An antibody Fv against Alba from Thermoplasma volcanium

The Fv covers a largely helical surface of the DNA/RNA-binding protein Alba from Thermoplasma volcanium, where a hydrophobic patch lies beside a polar run of asparagines. All structures and binding effects described here are predicted by computation, and none is measured.

Target sequence: MAEENIIFVGKKPTMNYVLAVVTQFNNNANKIIIKARGKTISKAVDVAEITRHKFIPDAKYEEIRLDTETLQGERGSSNVSSIEITLSR

Starting design: VH: EVQLVQSGAEVKKPGSSVKVSCKASGGTFSRSHISWVRQAPGQGLEWMGGIFIFFGIINYAQKFQGRVTITADESTSTAYMELSSLRSEDTAVYYCARGHILKFLVGFDSWGQGTLVTVSS VL: NFMLTQPHSVSESPGKTVTISCTRSSGSIGSNNVYWYQQRPGSAPTTVIYRNTNRPSGVPDRFSGSIDSSSNSASLTISGLKTEDEADYYCQSSEGSPIIIVFGGGTKLTVL

Here is the predicted structure of the unmutated complex.
């Protein structure tokens, strides 16, 4: 079973994630999932849009999922919004 | 077709530094990954590091981390590699190599002519 | 980090077919593209295969690349060997995050 091509967007600069997505498409991936939570959701959208407009113009949004995730931290659990953006060729 | 022209051969003493240039013509410099690859006499190819120009992302091979610096100047379409603290084992031909990131990704579609760096006392 | 292992040398007669292997020590060969370079004596390398199986413009179709997931290896196959094919051949692959590029040790092809 091939691994899912998932990019988790965190604190690195936006362009690091764009390069990662482009790299996955050029390693013969047909589909990439960009995941983010909380304040990095806007960065995930930027990653998807830069990828489509600057690098992979035939990529399409196959699916966008919005949800709530429960995070465990030092002070107990909290809920945070999450996004999964699926780009496909 | 992209052409890569490198600076000329150099003779260096141990402990010094060398900086090799690689001027690209043709193609789109910003859409390039440019790497530096060396070849000691009678030996194979050894990747030193590379730069993704548009992204401003530089990666170094662990062996050279701390001794090699890779830069680029988009206004002159020129990449540079500087290797410091030279040793006799650094005697090699140094190549720059380029690939278009959308077609080759981290592979190369063009190679420079090579720059011989000789390190001798 | 991973290694790419190639035979040190191979030889074959003109008109015949040779296959040069490139085995990846860790991680999947299929997860990152493989590239092949030809280097004639005294010259810079030139690319003969990119992204596993593709030939750049000007490379004869007697050069082909392949991937074998079961042996975790790539192969360069040269059919209809010509004396001009005598050269060193290097495979190359990578791993990401951070991006690291690795060359195989090289294979000297002799055409006799």
């Amino acid at each position: 079973m091939a691994e899912e091509n998932i990019i988790f967007v965190g604190k690195k600069p936006t362009m690091n994630y764009v390069l990662a997505v482009v790299t996955q498409f050029n390693n013969n991936a047909n589909k990439i999932i960009i995941k983010a939570r909380g304040k990095t959701i806007s960065k995930a959208v930027d990653v998807a849009e830069i990828t489509r407009h600057k690098f992979i113009p035939d990529a399409k949004y196959e699916e966008i999922r919005l949800d709530t995730e429960t995070l465990q931290g030092e002070r107990g659990s909290s809920n945070v919004s999450s996004i999964e953006i699926t780009l496909s060729r | 077709e992209v052409q890569l022209v490198q600076s000329g051969a150099e003779v260096k003493k141990p402990g010094s530094s060398v900086k090799v240039s690689c001027k690209a013509s043709g193609g789109t410099f910003s859409r390039s990954h440019i790497s530096w690859v060396r070849q000691a006499p009678g030996q194979g190819l050894e990747w030193m590091g590379g730069i993704f120009i548009f992204f401003g992302i530089i990666n170094y091979a662990q062996k050279f981390q701390g001794r090699v610096t890779i830069t680029a100047d988009e206004s002159t379409s020129t990449a540079y590699m500087e290797l410091s603290s030279l040793r006799s084992e650094d005697t090699a031909v140094y190549y720059c190599a380029r690939g278009h990131i959308l077609k080759f990704l981290v592979g190369f579609d063009s190679w420079g002519q090579g720059t011989l760096v000789t390190v001798s006392s | 980090n991973f290694m790419l292992t190639q035979p040190h040398s191979v030889s074959e007669s003109p008109g015949k077919t040779v296959t040069i292997s490139c085995t990846r020590s860790s991680g999947s060969i299929g997860s990152n593209n493989v590239y092949w370079y030809q280097q004639r004596p005294g010259s810079a390398p030139t690319t003969v295969i990119y992204r596993n199986t593709n030939r750049p413009s000007g490379v004869p179709d007697r050069f082909s690349g392949s991937i074998d997931s079961s042996s975790n290896s790539a192969s360069l196959t040269i059919s209809g060997l010509k004396t001009e094919d005598e050269a060193d051949y290097y495979c190359q692959s990578s791993e990401g995050s951070p991006i690291i590029i690795v060359f195989g040790g090289g294979t000297k092809l002799t055409v006799l």

HC and LC denote the binder's heavy and light chains, each numbered sequentially. At the start, HC Phe52, Phe54, Phe55 and Ile57 in CDR-H2 cover target Met15, Asn16, Val18, Leu19 and Phe55. The CDR-H3 backbone and LC Ser31, Asn33 and Arg51 supply hydrogen bonds to target Asn26 and Asn27. Each candidate is made from the best design so far.

Per the model, binding after HC F52V/L105Q moves sharply downward from the starting design. HC Phe52 originally rests on target Leu19, and HC Leu105 in CDR-H3 on target Thr23 and Asn26. Both mutations reduce hydrophobic surface, but the candidate has no reliable structure and neither can be blamed alone.

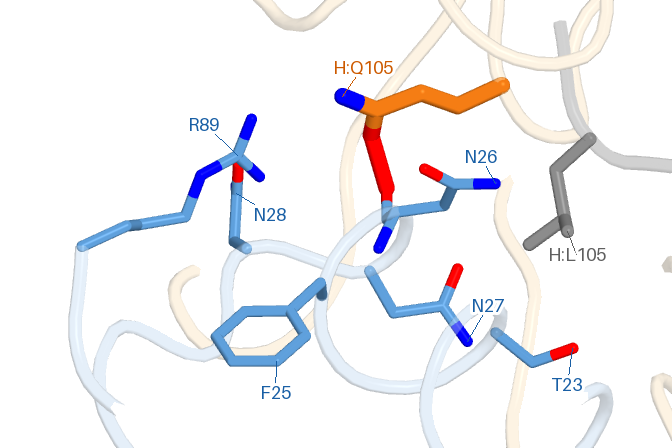
HC L105Q near target Thr23, Asn26 and Asn27, with the old side chain gray, the new one orange and target residues blue. The close-ups each come from a single predicted structure, whose polar contacts are dashed; the text goes by what most predictions agree on, which may be fewer bonds.

Swapped into the starting design, HC R31M leaves predicted binding about the same and is not kept. This CDR-H1 residue still lies against target Phe55 but gives up its hydrogen bond to the target Lys54 backbone. Either that bond is worth little or changes elsewhere offset its loss.

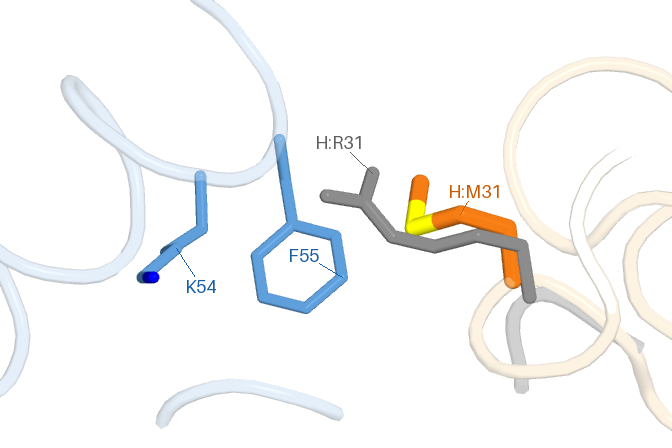
HC R31M beside target Lys54 and Phe55.

The LC N32A candidate is judged about equivalent to the start in computed binding. Both asparagine and alanine at this CDR-L1 position only graze target Asn27, so there is apparently little to lose by trimming the amide. Asparagine stays.

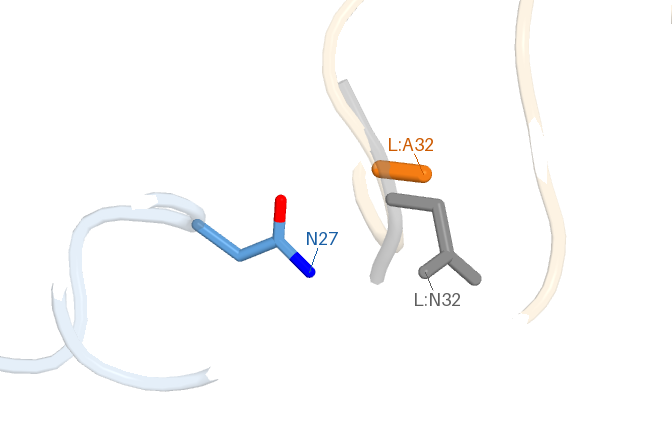
LC N32A beside target Asn27.

For HC F55I/L102H with LC R51H, predicted binding deteriorates greatly, and the candidate cannot be placed with confidence. In the starting design, HC Phe55 spans target Met15, Val18, Leu19 and Phe55, while HC Leu102 touches target Phe55 and bonds through its backbone to target Asn26. LC Arg51 in CDR-L2 bonds to that asparagine's backbone. The damage could thus be hydrophobic, polar or both.

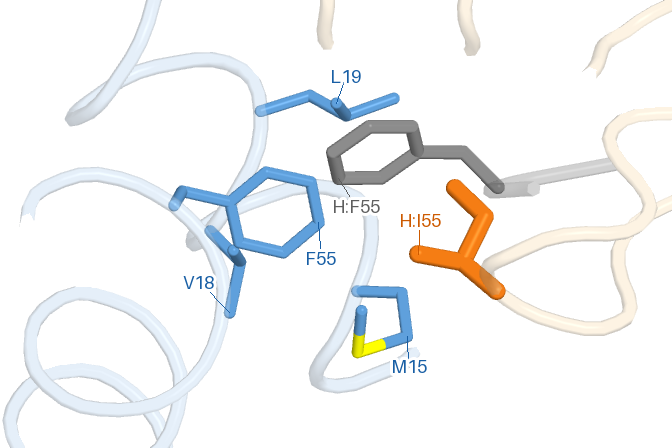
HC F55I among target Met15, Val18, Leu19 and Phe55.

One would expect HC R31W/F54V with LC R51Y to bind more weakly than the start. Both replaced arginines donate hydrogen bonds to the target backbone, and HC Phe54 covers target Met15 and Phe55. Valine may be too short for that job, though the new contacts are too uncertain to tell.

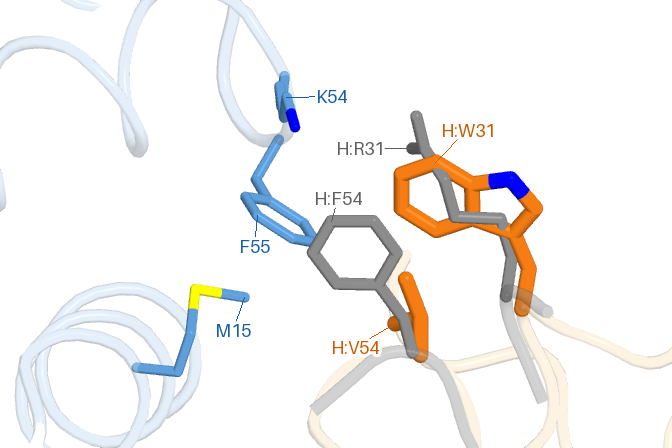
HC R31W/F54V with target Met15, Lys54 and Phe55.

After HC F52H with LC G96S, modelled binding moves downward from the start, and no dependable structure emerges. Histidine puts a more polar ring where HC Phe52 meets target Leu19. LC Gly96 in CDR-L3 has no lasting target contact, but replacing it could alter the loop, so either mutation may contribute.

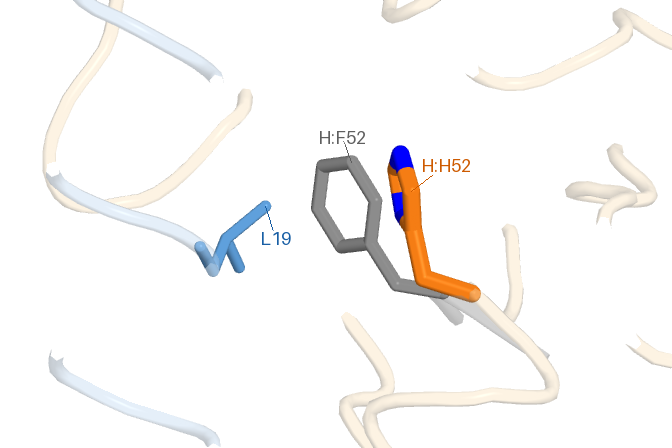
HC F52H beside target Leu19.

Introduced into the starting design, HC R31L/I34V/L105G greatly boosts predicted binding and gives the new best design so far. HC Leu31 lacks arginine's bond to target Lys54 and only brushes target Phe55, while HC position 34 makes no consistent contact before or after. HC Gly105 gives up leucine's packing on target Thr23 and Asn26, and HC Ile101 now reaches target Leu19. Removing bulk may let CDR-H3 settle better, although this candidate cannot separate the mutations.

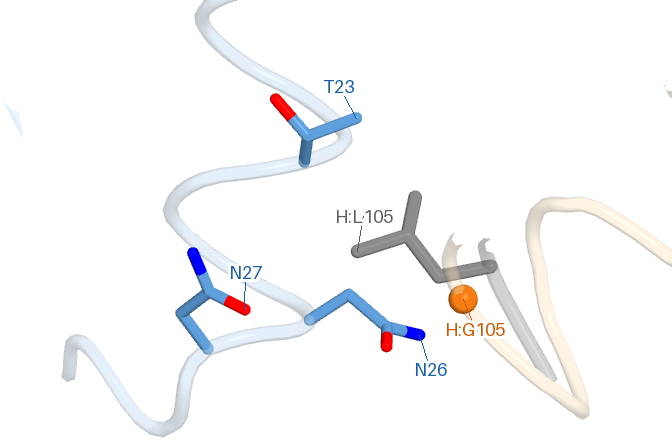
HC L105G with target Thr23, Asn26 and Asn27.

The candidate carrying HC F52H/G105Q and LC R51Q is judged far worse in computed binding than the best design so far. It changes the ring on target Leu19, adds a side chain beside target Asn26 and removes the arginine bonded to the Asn26 backbone. Any of these might hurt, and there is no trustworthy structure to decide among them.

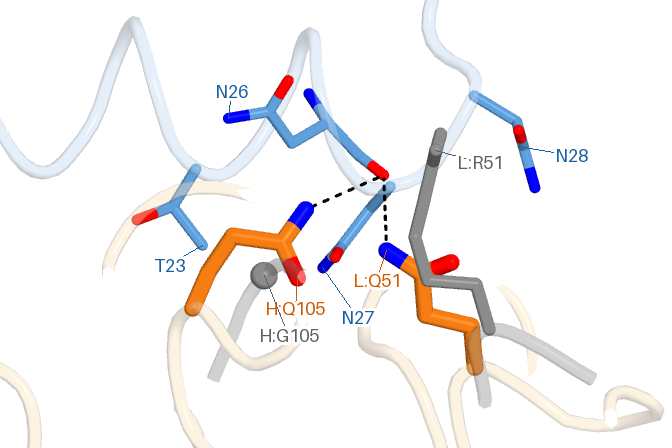
LC R51Q and HC G105Q with target Thr23, Asn26, Asn27 and Asn28.

For HC I53L/G105L, predicted binding deteriorates steeply, leaving the Fv's placement uncertain. HC Ile53 has no regular contact with the target, whereas HC Gly105 sits next to target Asn26. The result fits a need for little bulk at HC position 105, but an effect of HC Leu53 on the shape of CDR-H2 cannot be excluded.

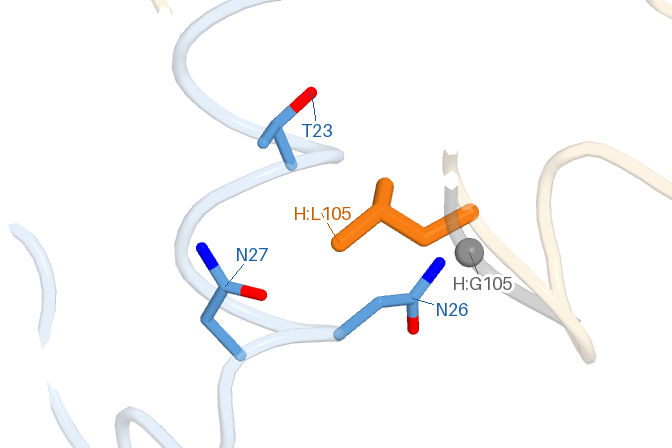
HC G105L with target Thr23, Asn26 and Asn27.

One would expect LC R51L to bind more weakly than the best design so far. Arginine lies against target Asn26 and donates a hydrogen bond to its backbone, while leucine has no side-chain donor and hardly reaches it. LC Asn32 and Asn33 also lose hydrogen bonds to target Asn27, suggesting that the arginine supports a wider polar network.

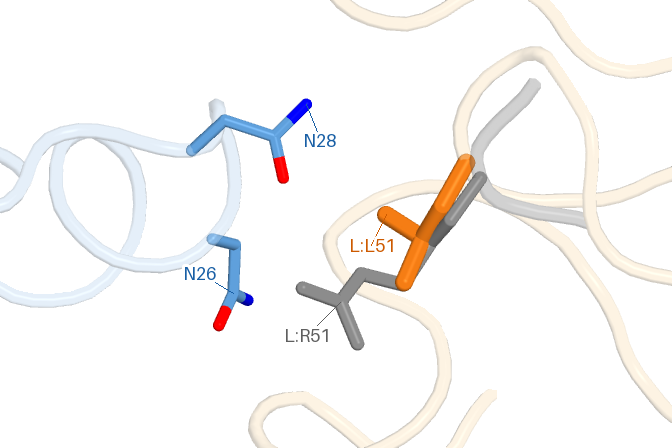
LC R51L beside target Asn26 and Asn28.

Per the model, binding after HC L31I moves neither up nor down to any real degree, so leucine stays. Isoleucine sits more fully against target Phe55, but HC Ile101 loses its contact with target Leu19. The two aliphatic side chains appear interchangeable here.

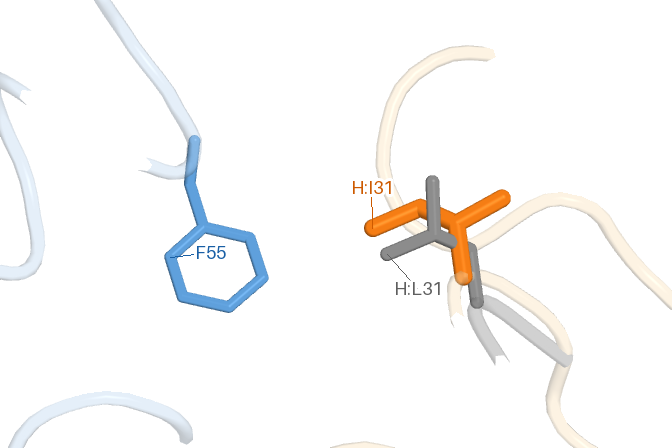
HC L31I beside target Phe55.

Swapped into the best design so far, HC I57Y slightly boosts predicted binding and is carried forward. Tyrosine in this CDR-H2 position rests on target Asn16 and Leu19, just as isoleucine does. A broad ring with a polar tip may suit that mixed surface, though no new contact explains the small gain.

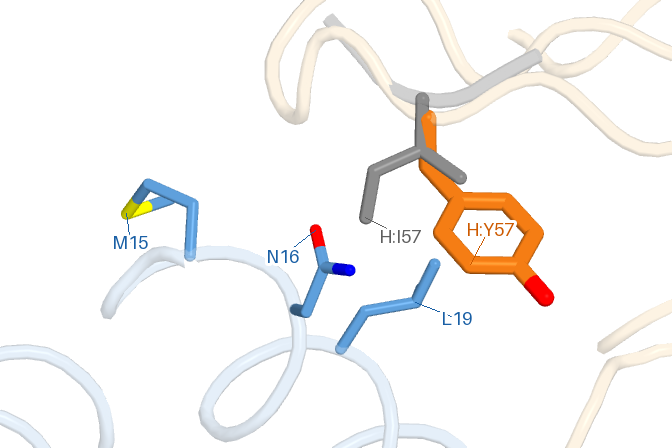
HC I57Y with target Met15, Asn16 and Leu19.

The LC N32Y/S97K candidate is judged better in computed binding and becomes the best design so far. LC Tyr32 trades a hydrogen bond to target Asn27 for packing against target Glu4 and Asn27. In CDR-L3, where serine has no stable contact, LC Lys97 bonds to the backbone of target Glu3 and Ile6 and lies along Glu4. LC Ser31 also gains packing on target Glu4. The light chain thus engages the target's acidic N-terminal stretch, a plausible partner for lysine.

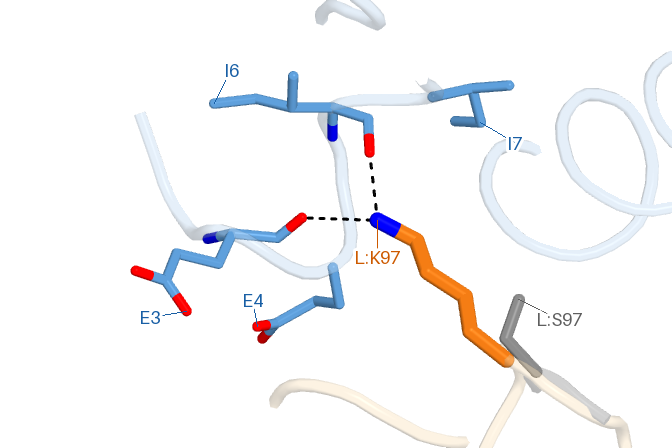
LC S97K with target Glu3, Glu4, Ile6 and Ile7.

For LC Y32N, predicted binding deteriorates. Asparagine recovers its hydrogen bond to target Asn27, but the ring's packing disappears, and LC Ser31 loses its hold on target Glu4. Because LC Lys97 is unchanged, this reversal isolates a contribution from tyrosine, probably through bridging target Glu4 and Asn27.

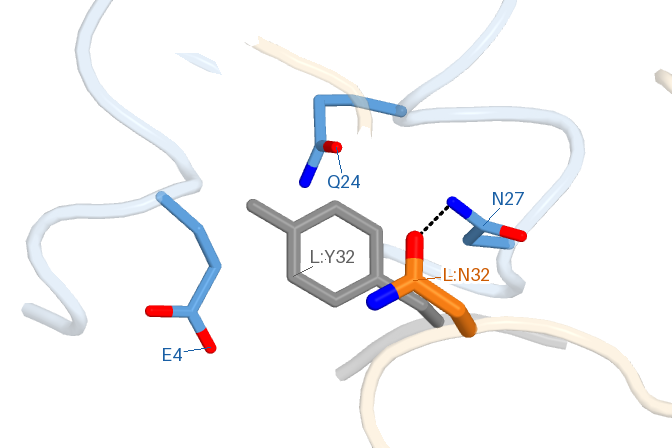
LC Y32N with target Glu4, Gln24 and Asn27.

One would expect HC L31M/Y57I/G105I to bind far more weakly than the best design so far, in which the HC Gly105 backbone now bonds to target Asn26. The candidate has no reliable structure. Earlier comparisons involving HC Met31 and Ile57 show little difference, so crowding by the branched HC Ile105 is the likeliest cause, though unproven.

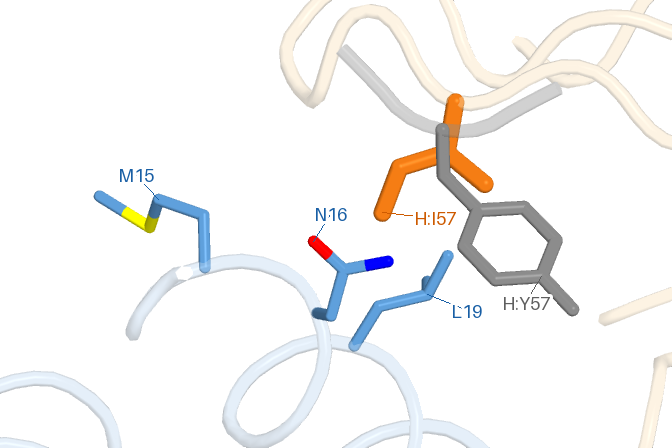
HC Y57I with target Met15, Asn16 and Leu19.

After HC F54W with LC Y32Q/R51S, modelled binding moves downward. HC Trp54 covers the same target Met15, Lys54 and Phe55 as phenylalanine, and LC Gln32 replaces ring packing with hydrogen bonds to target Glu4 and Asn27. LC Ser51 loses arginine's bonds to target Asn26 and Asn28. The earlier single mutations point toward the light chain, leaving tryptophan's own effect unknown.

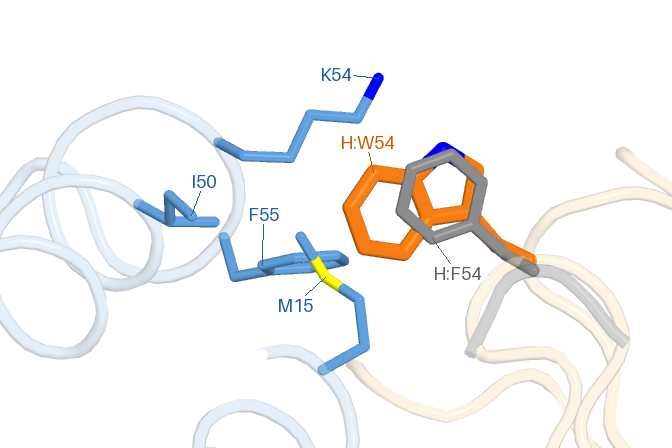
HC F54W with target Met15, Ile50, Lys54 and Phe55.

Placed in the best design so far, LC K97R impairs predicted binding. Arginine keeps the charge and the bond to the target Ile6 backbone, but bonds to target Glu4 in place of Glu3 and leans on target Ala20. LC Tyr32 loses its packing on target Glu4, and HC Leu102 and Gly105 lose their backbone bonds to target Asn26. Charge alone seems insufficient, and lysine's smaller tip probably fits better.

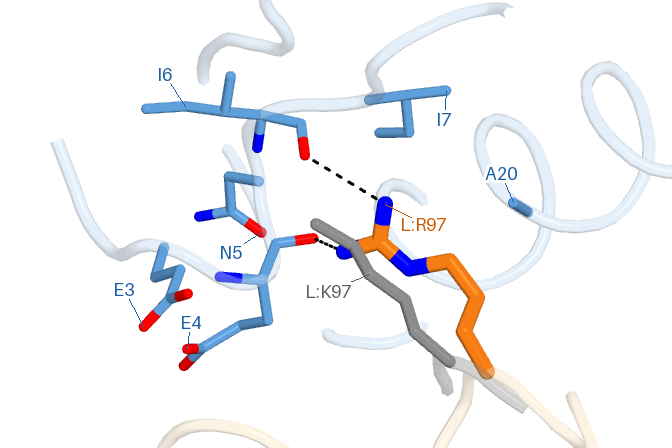
LC K97R with target Glu3, Glu4, Ile6 and Ala20.

The HC L31R candidate is judged far worse in computed binding than the best design so far. Arginine regains its bond to the target Lys54 backbone and fuller contact with target Phe55. However, HC Phe54 comes off target Lys54, and HC Leu102 and Gly105 lose their bonds to target Asn26. The local gain may cost the fit elsewhere. Since arginine and methionine perform alike in the starting design, the penalty may depend on the surrounding mutations.

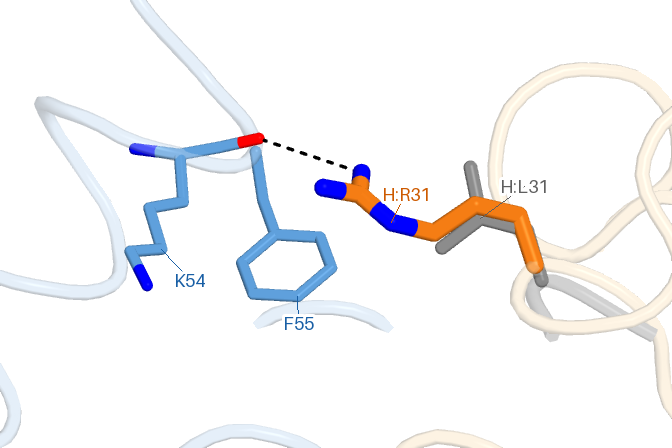
HC L31R beside target Lys54 and Phe55.

For HC K103T with LC N33G/K97N, predicted binding deteriorates severely, and the Fv shifts on the target. HC position 103 loses only a glancing contact with target Asn26. LC Gly33 keeps a backbone bond to target Asn27 but lacks asparagine's side-chain bonds across target Asn26, Asn27 and Asn28. LC Asn97 loses lysine's bonds to target Glu3 and Ile6 and merely skims the surface. The light-chain losses probably outweigh the few contacts gained elsewhere.

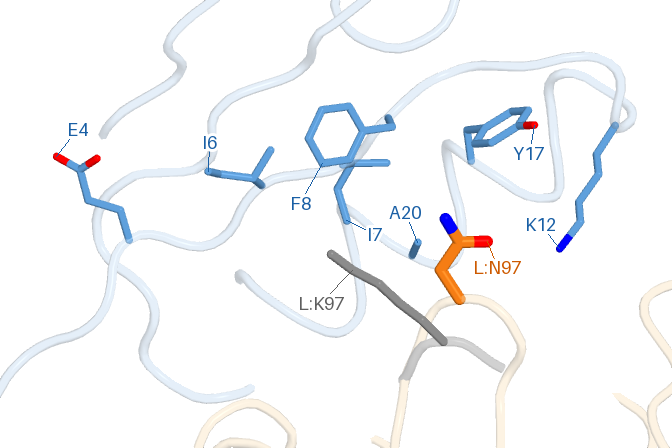
LC K97N with target Glu4, Ile6, Ile7, Phe8, Lys12, Tyr17 and Ala20.

The best design overall carries HC R31L/I34V/I57Y/L105G and LC N32Y/S97K. It is predicted to bind far better than the start, and its interface is modelled with confidence.

Final design: VH: EVQLVQSGAEVKKPGSSVKVSCKASGGTFSLSHVSWVRQAPGQGLEWMGGIFIFFGYINYAQKFQGRVTITADESTSTAYMELSSLRSEDTAVYYCARGHILKFGVGFDSWGQGTLVTVSS VL: NFMLTQPHSVSESPGKTVTISCTRSSGSIGSYNVYWYQQRPGSAPTTVIYRNTNRPSGVPDRFSGSIDSSSNSASLTISGLKTEDEADYYCQSSEGKPIIIVFGGGTKLTVL

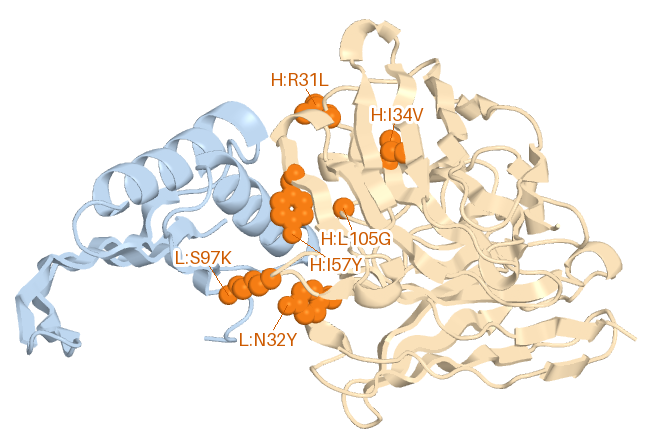
The final complex, with the target pale blue, the binder pale orange and side chains that differ from the start as orange spheres.

The predictions favor an aromatic CDR-H2 over the hydrophobic patch formed by target Met15, Val18, Leu19 and Phe55. HC Phe52, Phe54 and Phe55 carry this contact, helped by HC Leu102 and LC Ile99, although none is tested alone. Tyrosine at HC position 57 adds a little. At the patch's edge, HC position 31 does well with leucine or isoleucine.

Around target Asn26, Asn27 and Asn28, the predictions favor close backbone contact from HC Leu102 and Gly105, together with the hydrogen-bonding side chains of LC Asn33 and Arg51. Toward the target's N-terminus, they favor a tyrosine ring at LC position 32 and lysine at LC position 97. The changes to avoid are arginine at HC position 31 or LC position 97, leucine at LC position 51 and a small amide in place of LC Tyr32. On the weaker evidence of combined mutations, the predictions also disfavor bulk at HC position 105, loss of the LC Asn33 side chain, and smaller or more polar replacements for the CDR-H2 phenylalanines.